The target is the REDY-like protein HapK from Atribacterota.

Target sequence, possibly a single domain: MKQMQVIINLFNLKPGADAEEFKKWSKKVDQRTAPSQKGVYSLKVVELKKNDKGVNYQFAEIIKVLSNEAWEEALKTDEMIEVVKQWGKWGDSSSLVSWYGDLF

Starting nanobody, numbered sequentially rather than by an antibody scheme: QVQLQESGGGLVQAGGSLRLSCAVSGIDFGFAALYWYRQAPGKQRELVAIIWRKGDTDYADSAKGRFTISRDNTKNTVYLQMDNLKPEDTAVYYCNAHDYDDEYWGQGTQVTVSS

Backbone model:
């Protein structure tokens, strides 16, 4: 069985977006729905409190998965398509940067 | 307080069967993904089987066709049915649970397969 993989997403909210509303939705919906998918161990979202060294991101999303392929399949489910659509209410998709890595 | 308690290990002849159980308390079991790992002496811990929240399963190649993971949400218990056991299956078997953000481990149960 393959070593666990991790996806790290950095992003900002749209100008004027309600960050408290986003955080409530993220806990109740995003962080519960993604781990319900086959191959997804967890999804956590961190509010980045300290902006240091010129890095301008508000949130980091950390996703532990069986594989990158499992995450790609999870994203194709009707449930995850809807979650990504709802994320778009607050999230600035143009700010999104993703890393894929191996957990060691 | 979260607790994972494995049971059902022991000594068995090659070709025999065992069923491991892991009783889980302190988490919302219905939303947990459940895992069995094993560790033989001098080896790294390895994943044996997964049962995902919706009931899908995955197995290590060494377990396919011989081992079956299952869960009983009314008893908050995950099982590993091990058939056609071989001496190389000798290991401590660990139960592992993931709820949303947290991971929990049991203390393990010894399985010894004699030839």
């Amino acid at each position: 069985m393959k070593q666990m993989q991790v996806i790290i997403n950095l992003f900002n909210l749209k100008p004027g977006a309600d960050a408290e509303e986003f955080k409530k939705w993220s806990k109740k919906v995003d962080q519960r729905t993604a781990p319900s998918q086959k191959g997804v161990y967890s999804l956590k979202v961190v509010e980045l409190k300290k902006n240091d060294k010129g890095v301008n991101y508000q949130f980091a999303e950390i996703i532990k998965v069986l594989s990158n392929e499992a995450w790609e399949e999870a994203l194709k489910t009707d449930e995850m398509i809807e979650v990504v659509k709802q994320w778009g209410k607050w999230g600035d998709s143009s700010s999104l940067v993703s890393w894929y890595g191996d957990l060691f | 307080q979260v607790q994972l308690q494995e049971s059902g290990g022991g000594l068995v002849q090659a070709g025999g069967s065992l069923r491991l159980s892991c009783a889980v308390s302190g988490i919302d079991f219905g939303f947990a993904a459940l895992y069995w790992y094993r560790q033989a002496p001098g080896k790294q811990r390895e994943l044996v089987a997964i049962i995902w929240r919706k009931g899908d399963t995955d197995y290590a190649d060494s377990a396919k066709g011989r081992f079956t993971i299952s869960r009983d949400n009314t008893k908050n218990t995950v099982y590993l049915q091990m058939d056609n056991l071989k001496p190389e299956d000798t290991a401590v078997y660990y139960c592992n649970a993931h709820d949303y953000d947290d991971e929990y481990w049991g203390q393990g149960t010894q399985v010894t397969v004699s030839s």

All structures and outcomes here are computational predictions, not laboratory measurements.

## Trial 1: positions 53 and 101

The nanobody receives p.Arg53His in CDR2 and p.Asp101Glu in CDR3. Arg53 lies against target Pro35 and Ser36 and hydrogen-bonds to the Pro35 backbone, while Asp101 makes a backbone hydrogen bond with target Lys44. The predicted effect on binding is unfavorable, so the starting design remains the current lead. The variant has no reliable pose. Histidine may lack arginine's reach, but the mutations cannot be judged separately.

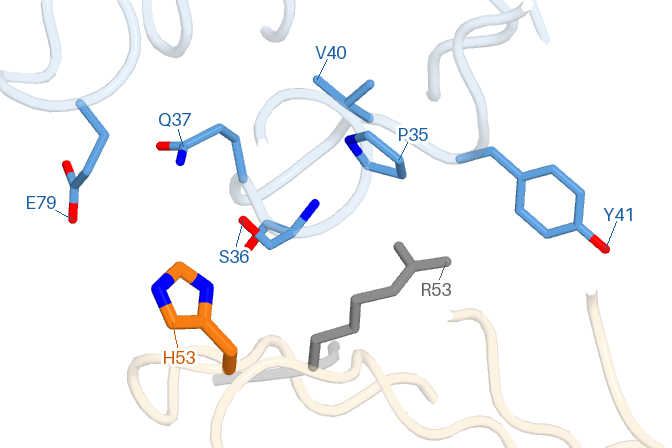
Position 53 (p.Arg53His) near target Pro35, Ser36 and Val40, with the old side chain gray, the new one orange and target residues blue. Throughout, dashed lines are the polar contacts of just the one model drawn; some don't hold up in repeat predictions, and the text doesn't count them.

## Trial 2: position 33

The mutation p.Ala33Ile enlarges a CDR1 residue with no consistent target contact. Under this variant, interaction is predicted to be favored, and it becomes the current lead. Ile33 rests on target Tyr41, probably filling space that alanine leaves beside the ring. Binder Phe31 gains target Pro35, binder Asp58 pairs with target Lys38, and binder Tyr35 moves from Tyr41 to Lys2. Binder Tyr100 stops packing on target Arg32, and Asp101 loses its backbone bond.

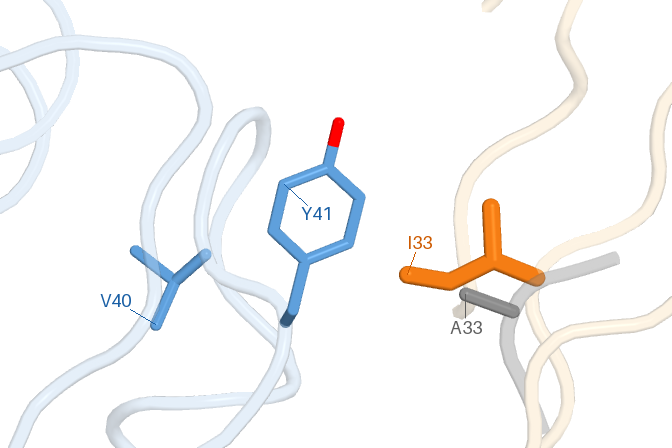
The p.Ala33Ile site beside target Val40 and Tyr41.

## Trial 3: positions 52 and 98

This trial combines p.Trp52Ile in CDR2 with p.His98Met in CDR3. Trp52 covers target Lys38, Gly39, Tyr41 and Leu66, and His98 also touches Tyr41. Set against the current lead, the variant is a far weaker predicted binder and is dropped. No dependable pose emerges. Removing two rings from around Tyr41 plausibly costs too much packing surface.

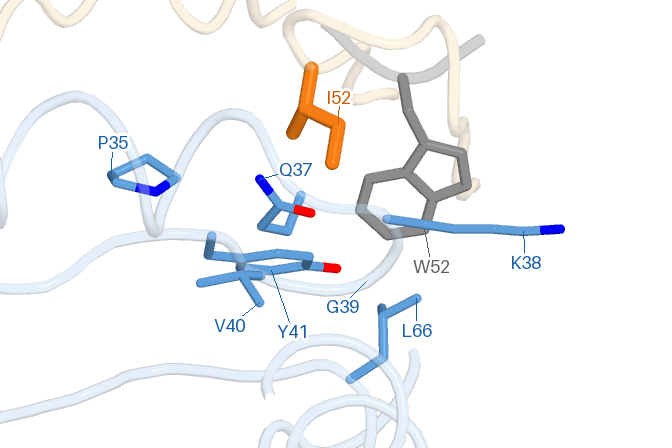
The p.Trp52Ile site with target Lys38, Gly39, Tyr41 and Leu66.

## Trial 4: positions 98 and 100

CDR3 takes p.His98Tyr and p.Tyr100Gly. His98 contacts target Tyr41, while Tyr100 hydrogen-bonds to the backbone of target Gln31 and Leu43 and lies against Gln31, Pro35, Ser42 and Lys44. The computed effect on binding is favorable, and both mutations are kept. Tyr98 holds the Tyr41 contact, whereas Gly100 only grazes target Tyr41, Ser42 and Lys44. The larger ring at 98 may pack better, or glycine may relax the loop. Either way, Tyr100's many contacts are dispensable here.

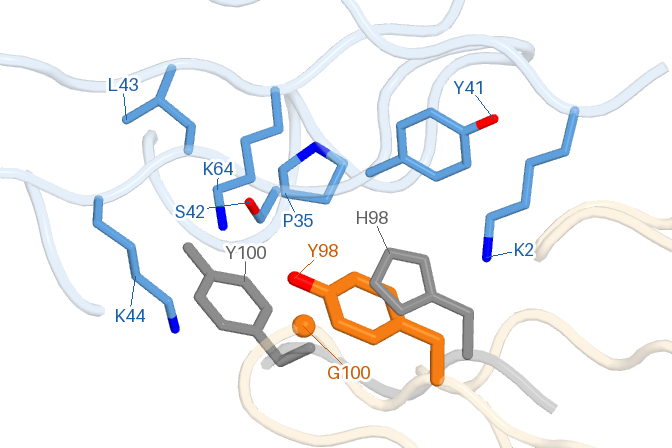
The p.His98Tyr and p.Tyr100Gly sites near target Tyr41, Ser42 and Lys44.

## Trial 5: position 53

The mutation p.Arg53Gln replaces an arginine that now hydrogen-bonds to the backbone of target Pro35, Val40 and Tyr41 and rests on Pro35 and Ser36. With glutamine, interaction is predicted to be strongly disfavored, and the current lead stands. Gln53 retains only the Pro35 hydrogen bond and the Ser36 contact. Arginine's long reach and several hydrogen-bond donors probably let it tie the target's helix to the following loop and strand.

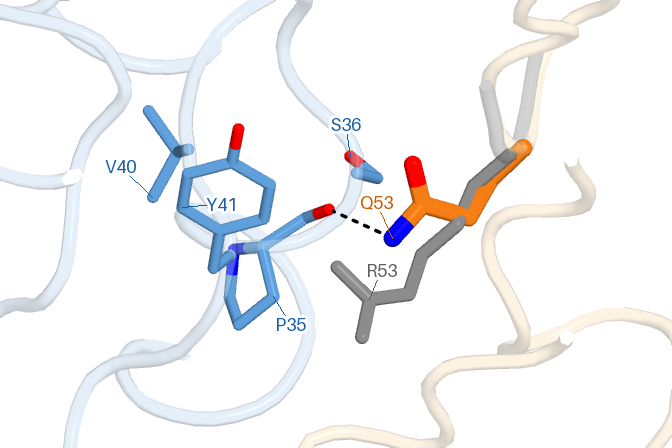
The p.Arg53Gln site with target Pro35, Ser36, Val40 and Tyr41.

## Trial 6: positions 28 and 34

CDR1 receives p.Asp28Glu and p.Leu34Phe. Asp28 forms a salt bridge with target Arg32, and Leu34 has no regular target contact. The variant is modelled as a stronger binder and becomes the current lead. Glu28 keeps the bridge, and Phe34 adds no lasting contact. Easier reach to Arg32 or firmer packing inside the nanobody could be responsible, but the contacts do not say.

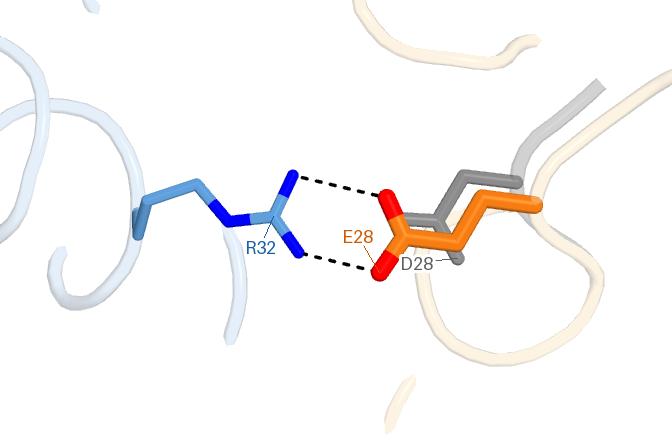
The p.Asp28Glu site opposite target Arg32.

## Trial 7: positions 28 and 100

Here p.Glu28Asp accompanies p.Gly100Asp. Glu28 pairs with target Arg32, and Gly100 skims target Tyr41, Ser42 and Lys44. The expected effect on binding is unfavorable, and neither mutation is kept. Asp28 still bridges to Arg32, and Asp100 adds a bridge to Lys44. Binder Tyr98 also gains target Lys2 and Met4, and binder Asp101 hydrogen-bonds to target Ser42. These added contacts leave the decline unexplained.

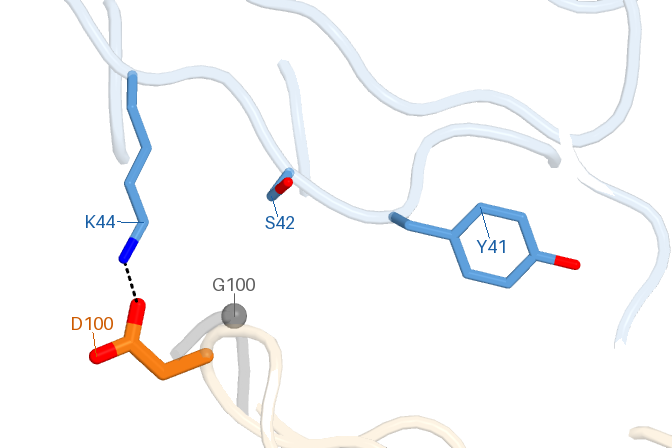
The p.Gly100Asp site near target Tyr41, Ser42 and Lys44.

## Trial 8: positions 56 and 98

The mutations are p.Asp56Tyr in CDR2, where aspartate lies against target Lys38, and p.Tyr98Leu, where tyrosine meets target Tyr41. Under this pair, interaction is predicted to be heavily disfavored, and both are discarded. The new residues keep those partners, and binder Asp101 gains a bridge to target Lys64. However, binder Glu28, Phe31 and Arg53 lose target Arg32, Pro35 and Ser36, respectively. The changes may tip the nanobody away from that helix.

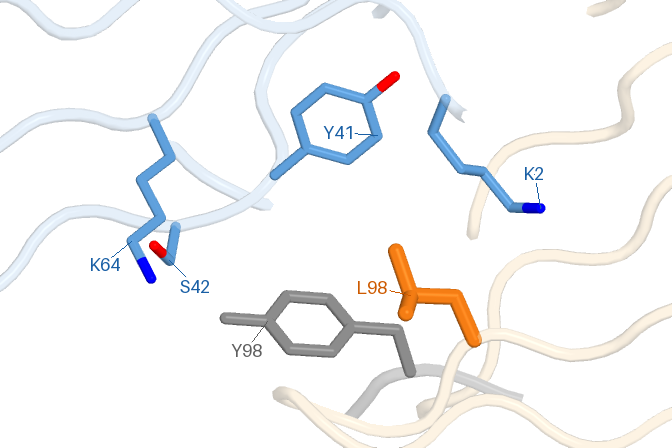
The p.Tyr98Leu site with target Lys2, Tyr41, Ser42 and Lys64.

## Trial 9: position 56

The single mutation p.Asp56Phe alters the same contact with target Lys38. Compared with the current lead, the variant is a weaker predicted binder and is set aside. Phe56 still touches Lys38. An acid probably suits the lysine's positive charge better than a ring does, even without a defined salt bridge.

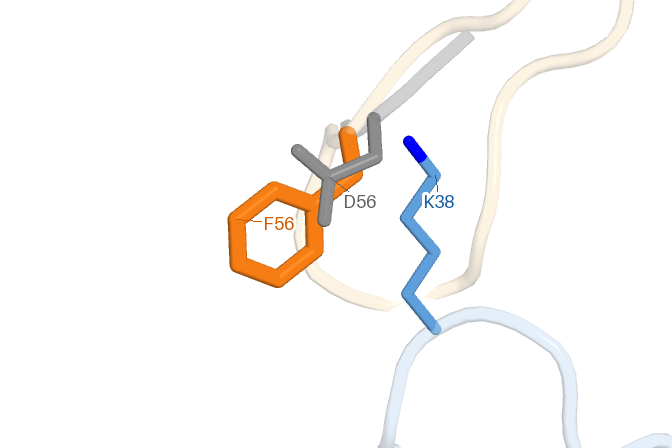
The p.Asp56Phe site beside target Lys38.

## Trial 10: positions 53, 100 and 103

This trial combines p.Arg53Gln, p.Gly100Ser and p.Glu103Lys. Arg53 holds the target backbone at Pro35, Val40 and Tyr41, Gly100 brushes the Tyr41 strand, and Glu103 in CDR3 pairs with target Lys2. The modelled effect on binding is strongly unfavorable, so nothing is kept. No reliable pose is found. Gln53 could account for this, as in trial 5, and placing lysine opposite Lys2 may add repulsion.

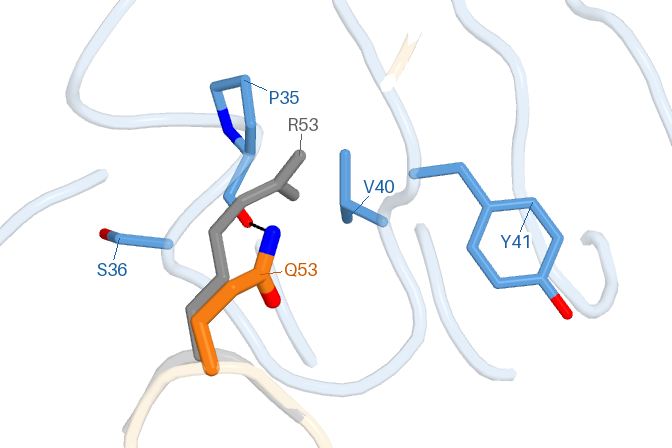
The p.Arg53Gln site near target Pro35, Ser36, Val40 and Tyr41.

## Trial 11: positions 31 and 58

The mutation p.Phe31Met replaces a CDR1 ring lying on target Arg32 and Pro35, and p.Asp58Leu replaces the CDR2 salt-bridge partner of target Lys38. In this variant, interaction is expected to be sharply disfavored, and the current lead holds. Met31 keeps only Arg32, while Leu58 just reaches target Leu66. Binder Trp52 loses Leu66, and Arg53 loses its bond to target Val40. These losses apparently outweigh new contacts from binder Tyr35 to target Tyr41 and binder Tyr98 to target Ser42.

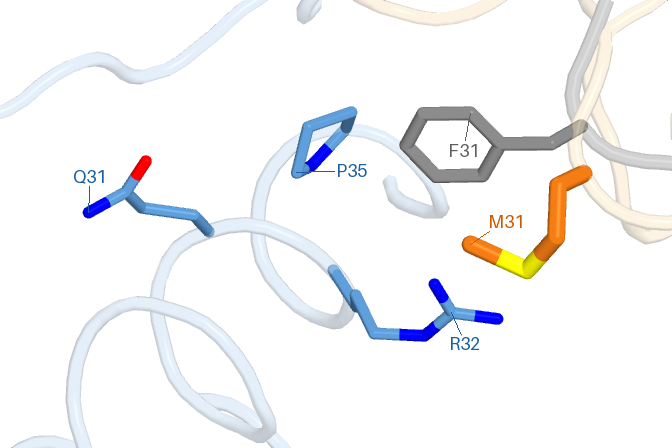
The p.Phe31Met site with target Gln31, Arg32 and Pro35.

## Trial 12: positions 52 and 53

CDR2 takes p.Trp52Tyr and p.Arg53Lys. Trp52 spans target Lys38, Gly39, Tyr41 and Leu66, and Arg53 supplies the neighboring backbone hydrogen bonds. Against the current lead, the variant is a much weaker predicted binder and is dropped. Its pose is uncertain. Keeping a ring and a positive charge seems insufficient, perhaps because exact shape matters.

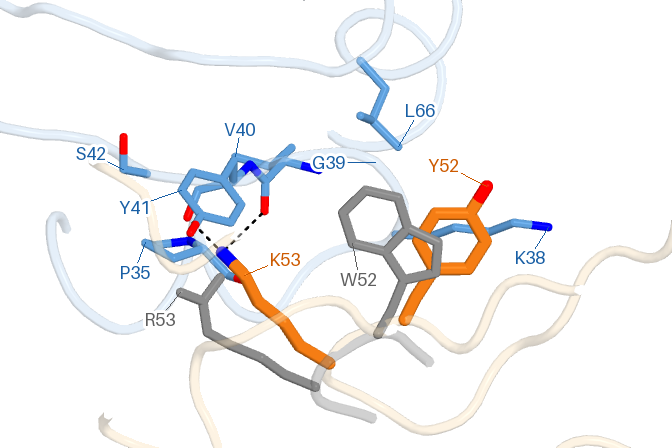
The p.Trp52Tyr and p.Arg53Lys sites with target Pro35, Lys38, Tyr41 and Leu66.

## Trial 13: positions 30 and 101

The mutations are p.Gly30Ser, at a CDR1 position with no stable target contact, and p.Asp101Glu, where aspartate now bridges to target Lys44. The predicted effect on binding is essentially null, and neither is adopted. Ser30 finds no steady partner and Glu101 preserves the bridge, suggesting that either acid can reach the flexible lysine.

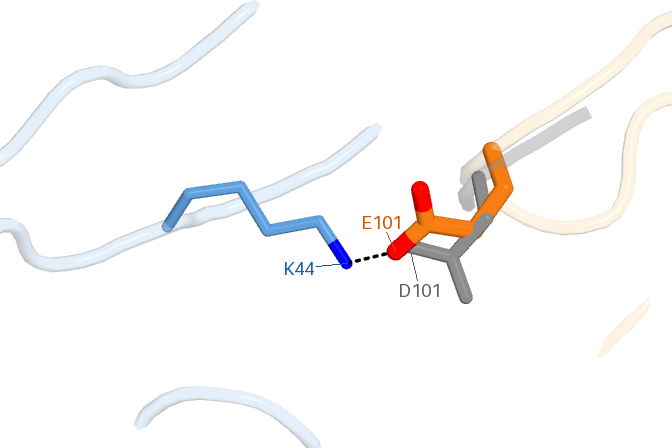
The p.Asp101Glu site opposite target Lys44.

## Trial 14: position 35

The mutation p.Tyr35Phe removes the hydroxyl from a CDR1 ring that rests on target Lys2. With phenylalanine, interaction is predicted to be favored, making this the current lead. Phe35 keeps Lys2 and adds target Tyr41. The hydroxyl has no evident hydrogen-bond partner on the target, so removing it may let the ring settle closer.

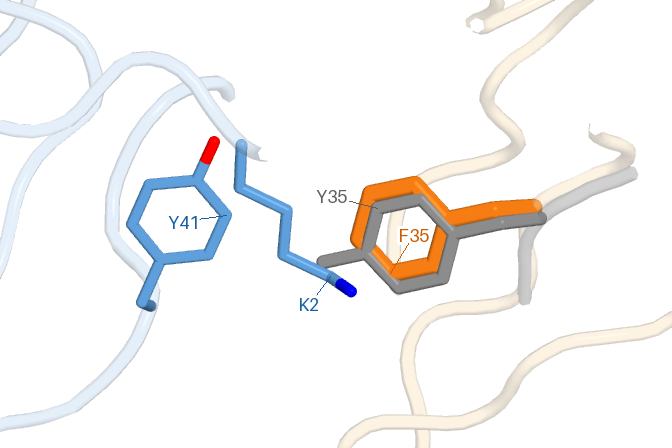
The p.Tyr35Phe site with target Lys2 and Tyr41.

## Trial 15: positions 32, 54 and 101

This trial joins p.Ala32Thr, p.Lys54Ser and p.Asp101Glu. Ala32 in CDR1 has no persistent target contact, Lys54 in CDR2 touches target Ser36 and pairs with Glu79, and Asp101 bridges to target Lys44. The variant is a stronger computed binder than the current lead and replaces it. Thr32 gains no steady contact, Ser54 only grazes target Ser36 and Lys38, and Glu101 adds packing to its bridge. Binder Phe35 loses target Tyr41. Removing a positive charge near Lys38 may help despite the lost Glu79 pairing, but no mutation is isolated.

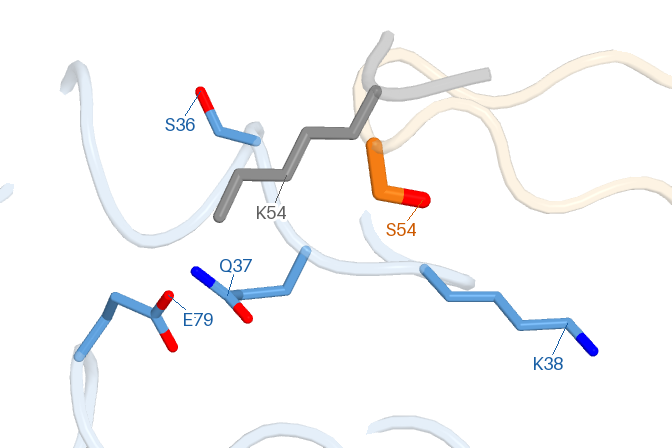
The p.Lys54Ser site near target Ser36, Lys38 and Glu79.

## Trial 16: position 53

The mutation p.Arg53Lys is tested alone, replacing the arginine bonded to the backbone of target Pro35, Val40 and Tyr41. Its modelled effect on binding is strongly unfavorable, and arginine stays. Lys53 preserves the packing on Pro35 and Ser36 but hydrogen-bonds only to Pro35. Since the charge is unchanged, the likely requirement is arginine's broad guanidinium group, which can engage several backbone carbonyls at once.

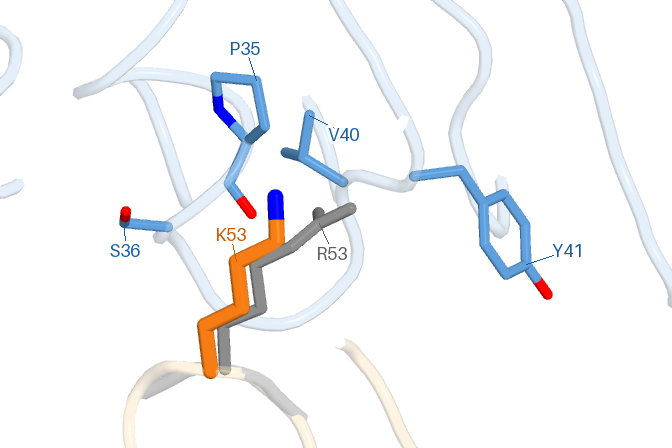
The p.Arg53Lys site with target Pro35, Ser36, Val40 and Tyr41.

## Trial 17: positions 28 and 103

The mutations p.Glu28Asp and p.Glu103Asp shorten the acids paired with target Arg32 and Lys2, respectively. Under this variant, interaction is predicted to be largely unaffected, and the glutamates stay. Asp103 keeps its bridge, while Asp28 makes only glancing contact with Arg32. A close pairing at position 28 therefore seems inessential in this background.

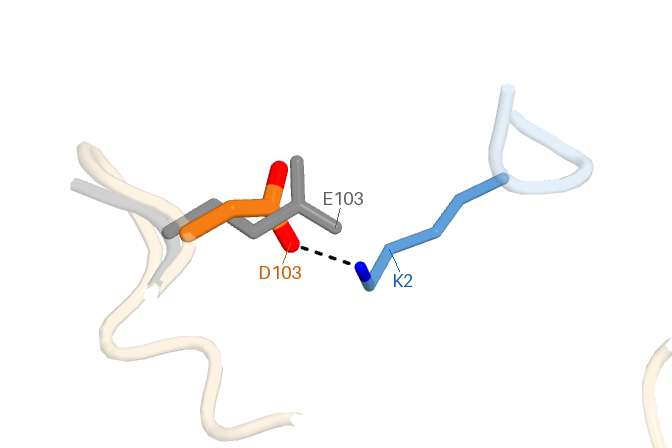
The p.Glu103Asp site opposite target Lys2.

## Trial 18: positions 52, 58 and 100

This trial combines p.Trp52Thr, p.Asp58Trp and p.Gly100Glu. Trp52 covers target Lys38, Gly39, Tyr41 and Leu66, Asp58 pairs with Lys38, and Gly100 lightly touches target Tyr41 and Ser42. Set against the current lead, the variant is a far weaker predicted binder and is discarded. It has no trustworthy pose. Losing both the broad ring and the acid around Lys38 is a plausible cause.

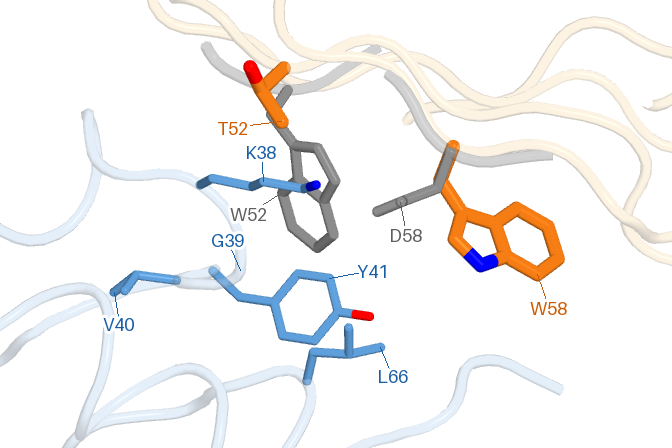
The p.Trp52Thr and p.Asp58Trp sites near target Lys38, Tyr41 and Leu66, with the variant overlaid on the earlier design's pose.

## Trial 19: position 100

The mutation p.Gly100Asp, on its own, replaces the glycine skimming target Tyr41 and Ser42. The expected effect on binding is about null, and glycine is retained. Asp100 bridges to target Lys44, while binder Glu101 gains a hydrogen bond to target Ser42 and packs against Ser42 and Lys64. A second acid may be redundant where Lys44 already has a partner.

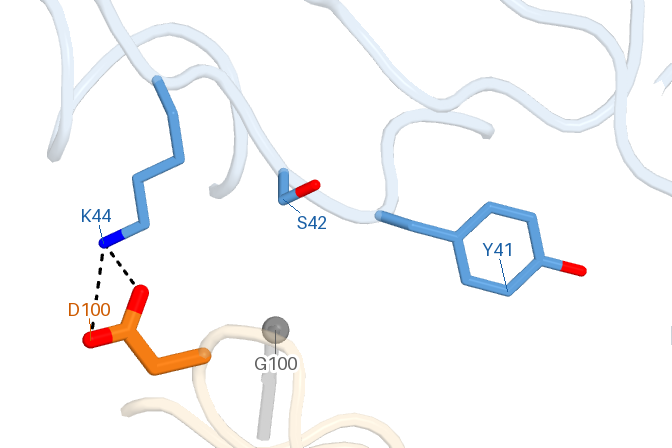
The p.Gly100Asp site with target Tyr41, Ser42 and Lys44.

## What the predictions favor

The best design overall comes from trial 15, with a confidently modelled interface and far better predicted binding than the start. It carries p.Asp28Glu, p.Ala32Thr, p.Ala33Ile, p.Leu34Phe, p.Tyr35Phe, p.Lys54Ser, p.His98Tyr, p.Tyr100Gly and p.Asp101Glu.

Final sequence: QVQLQESGGGLVQAGGSLRLSCAVSGIEFGFTIFFWYRQAPGKQRELVAIIWRSGDTDYADSAKGRFTISRDNTKNTVYLQMDNLKPEDTAVYYCNAYDGEDEYWGQGTQVTVSS

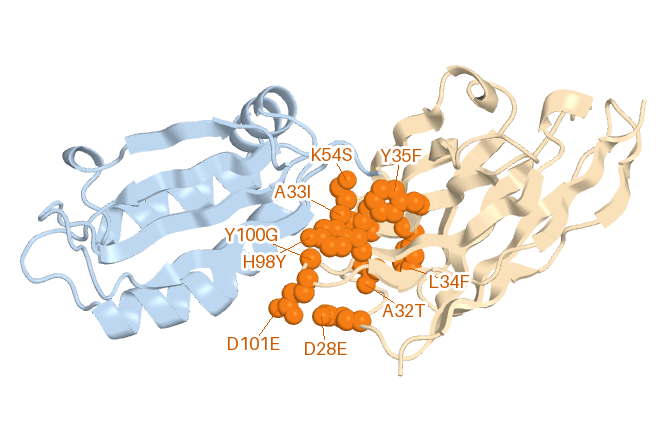
The final complex, with the target pale blue, the binder pale orange and side chains that differ from the start as orange spheres.

The predictions most clearly favor arginine at binder position 53, bonded to the backbone of target Pro35, Val40 and Tyr41. Even lysine substitutes poorly. They also favor hydrophobic and aromatic cover for target Tyr41, supplied by binder Ile33, Trp52 and Tyr98. Binder Phe31 covers target Arg32 and Pro35, and Phe35 lies against target Lys2, which also hydrogen-bonds to binder Asn96. Ile33 and Phe35 each improve the prediction alone, whereas the case for Trp52, Phe31 and Tyr98 rests on combined mutations.

Around this center, the predictions favor acids facing the target's basic residues: binder Glu28 for Arg32, Asp56 and Asp58 for Lys38, Glu101 for Lys44, and Glu103 for Lys2. Acid length appears to matter less than charge, and small residues suffice at binder positions 54 and 100. The changes to avoid are replacing Arg53, shrinking Trp52 and trading the acids near target Lys38 for hydrophobic side chains. An extra salt bridge to Lys44 brings no predicted gain.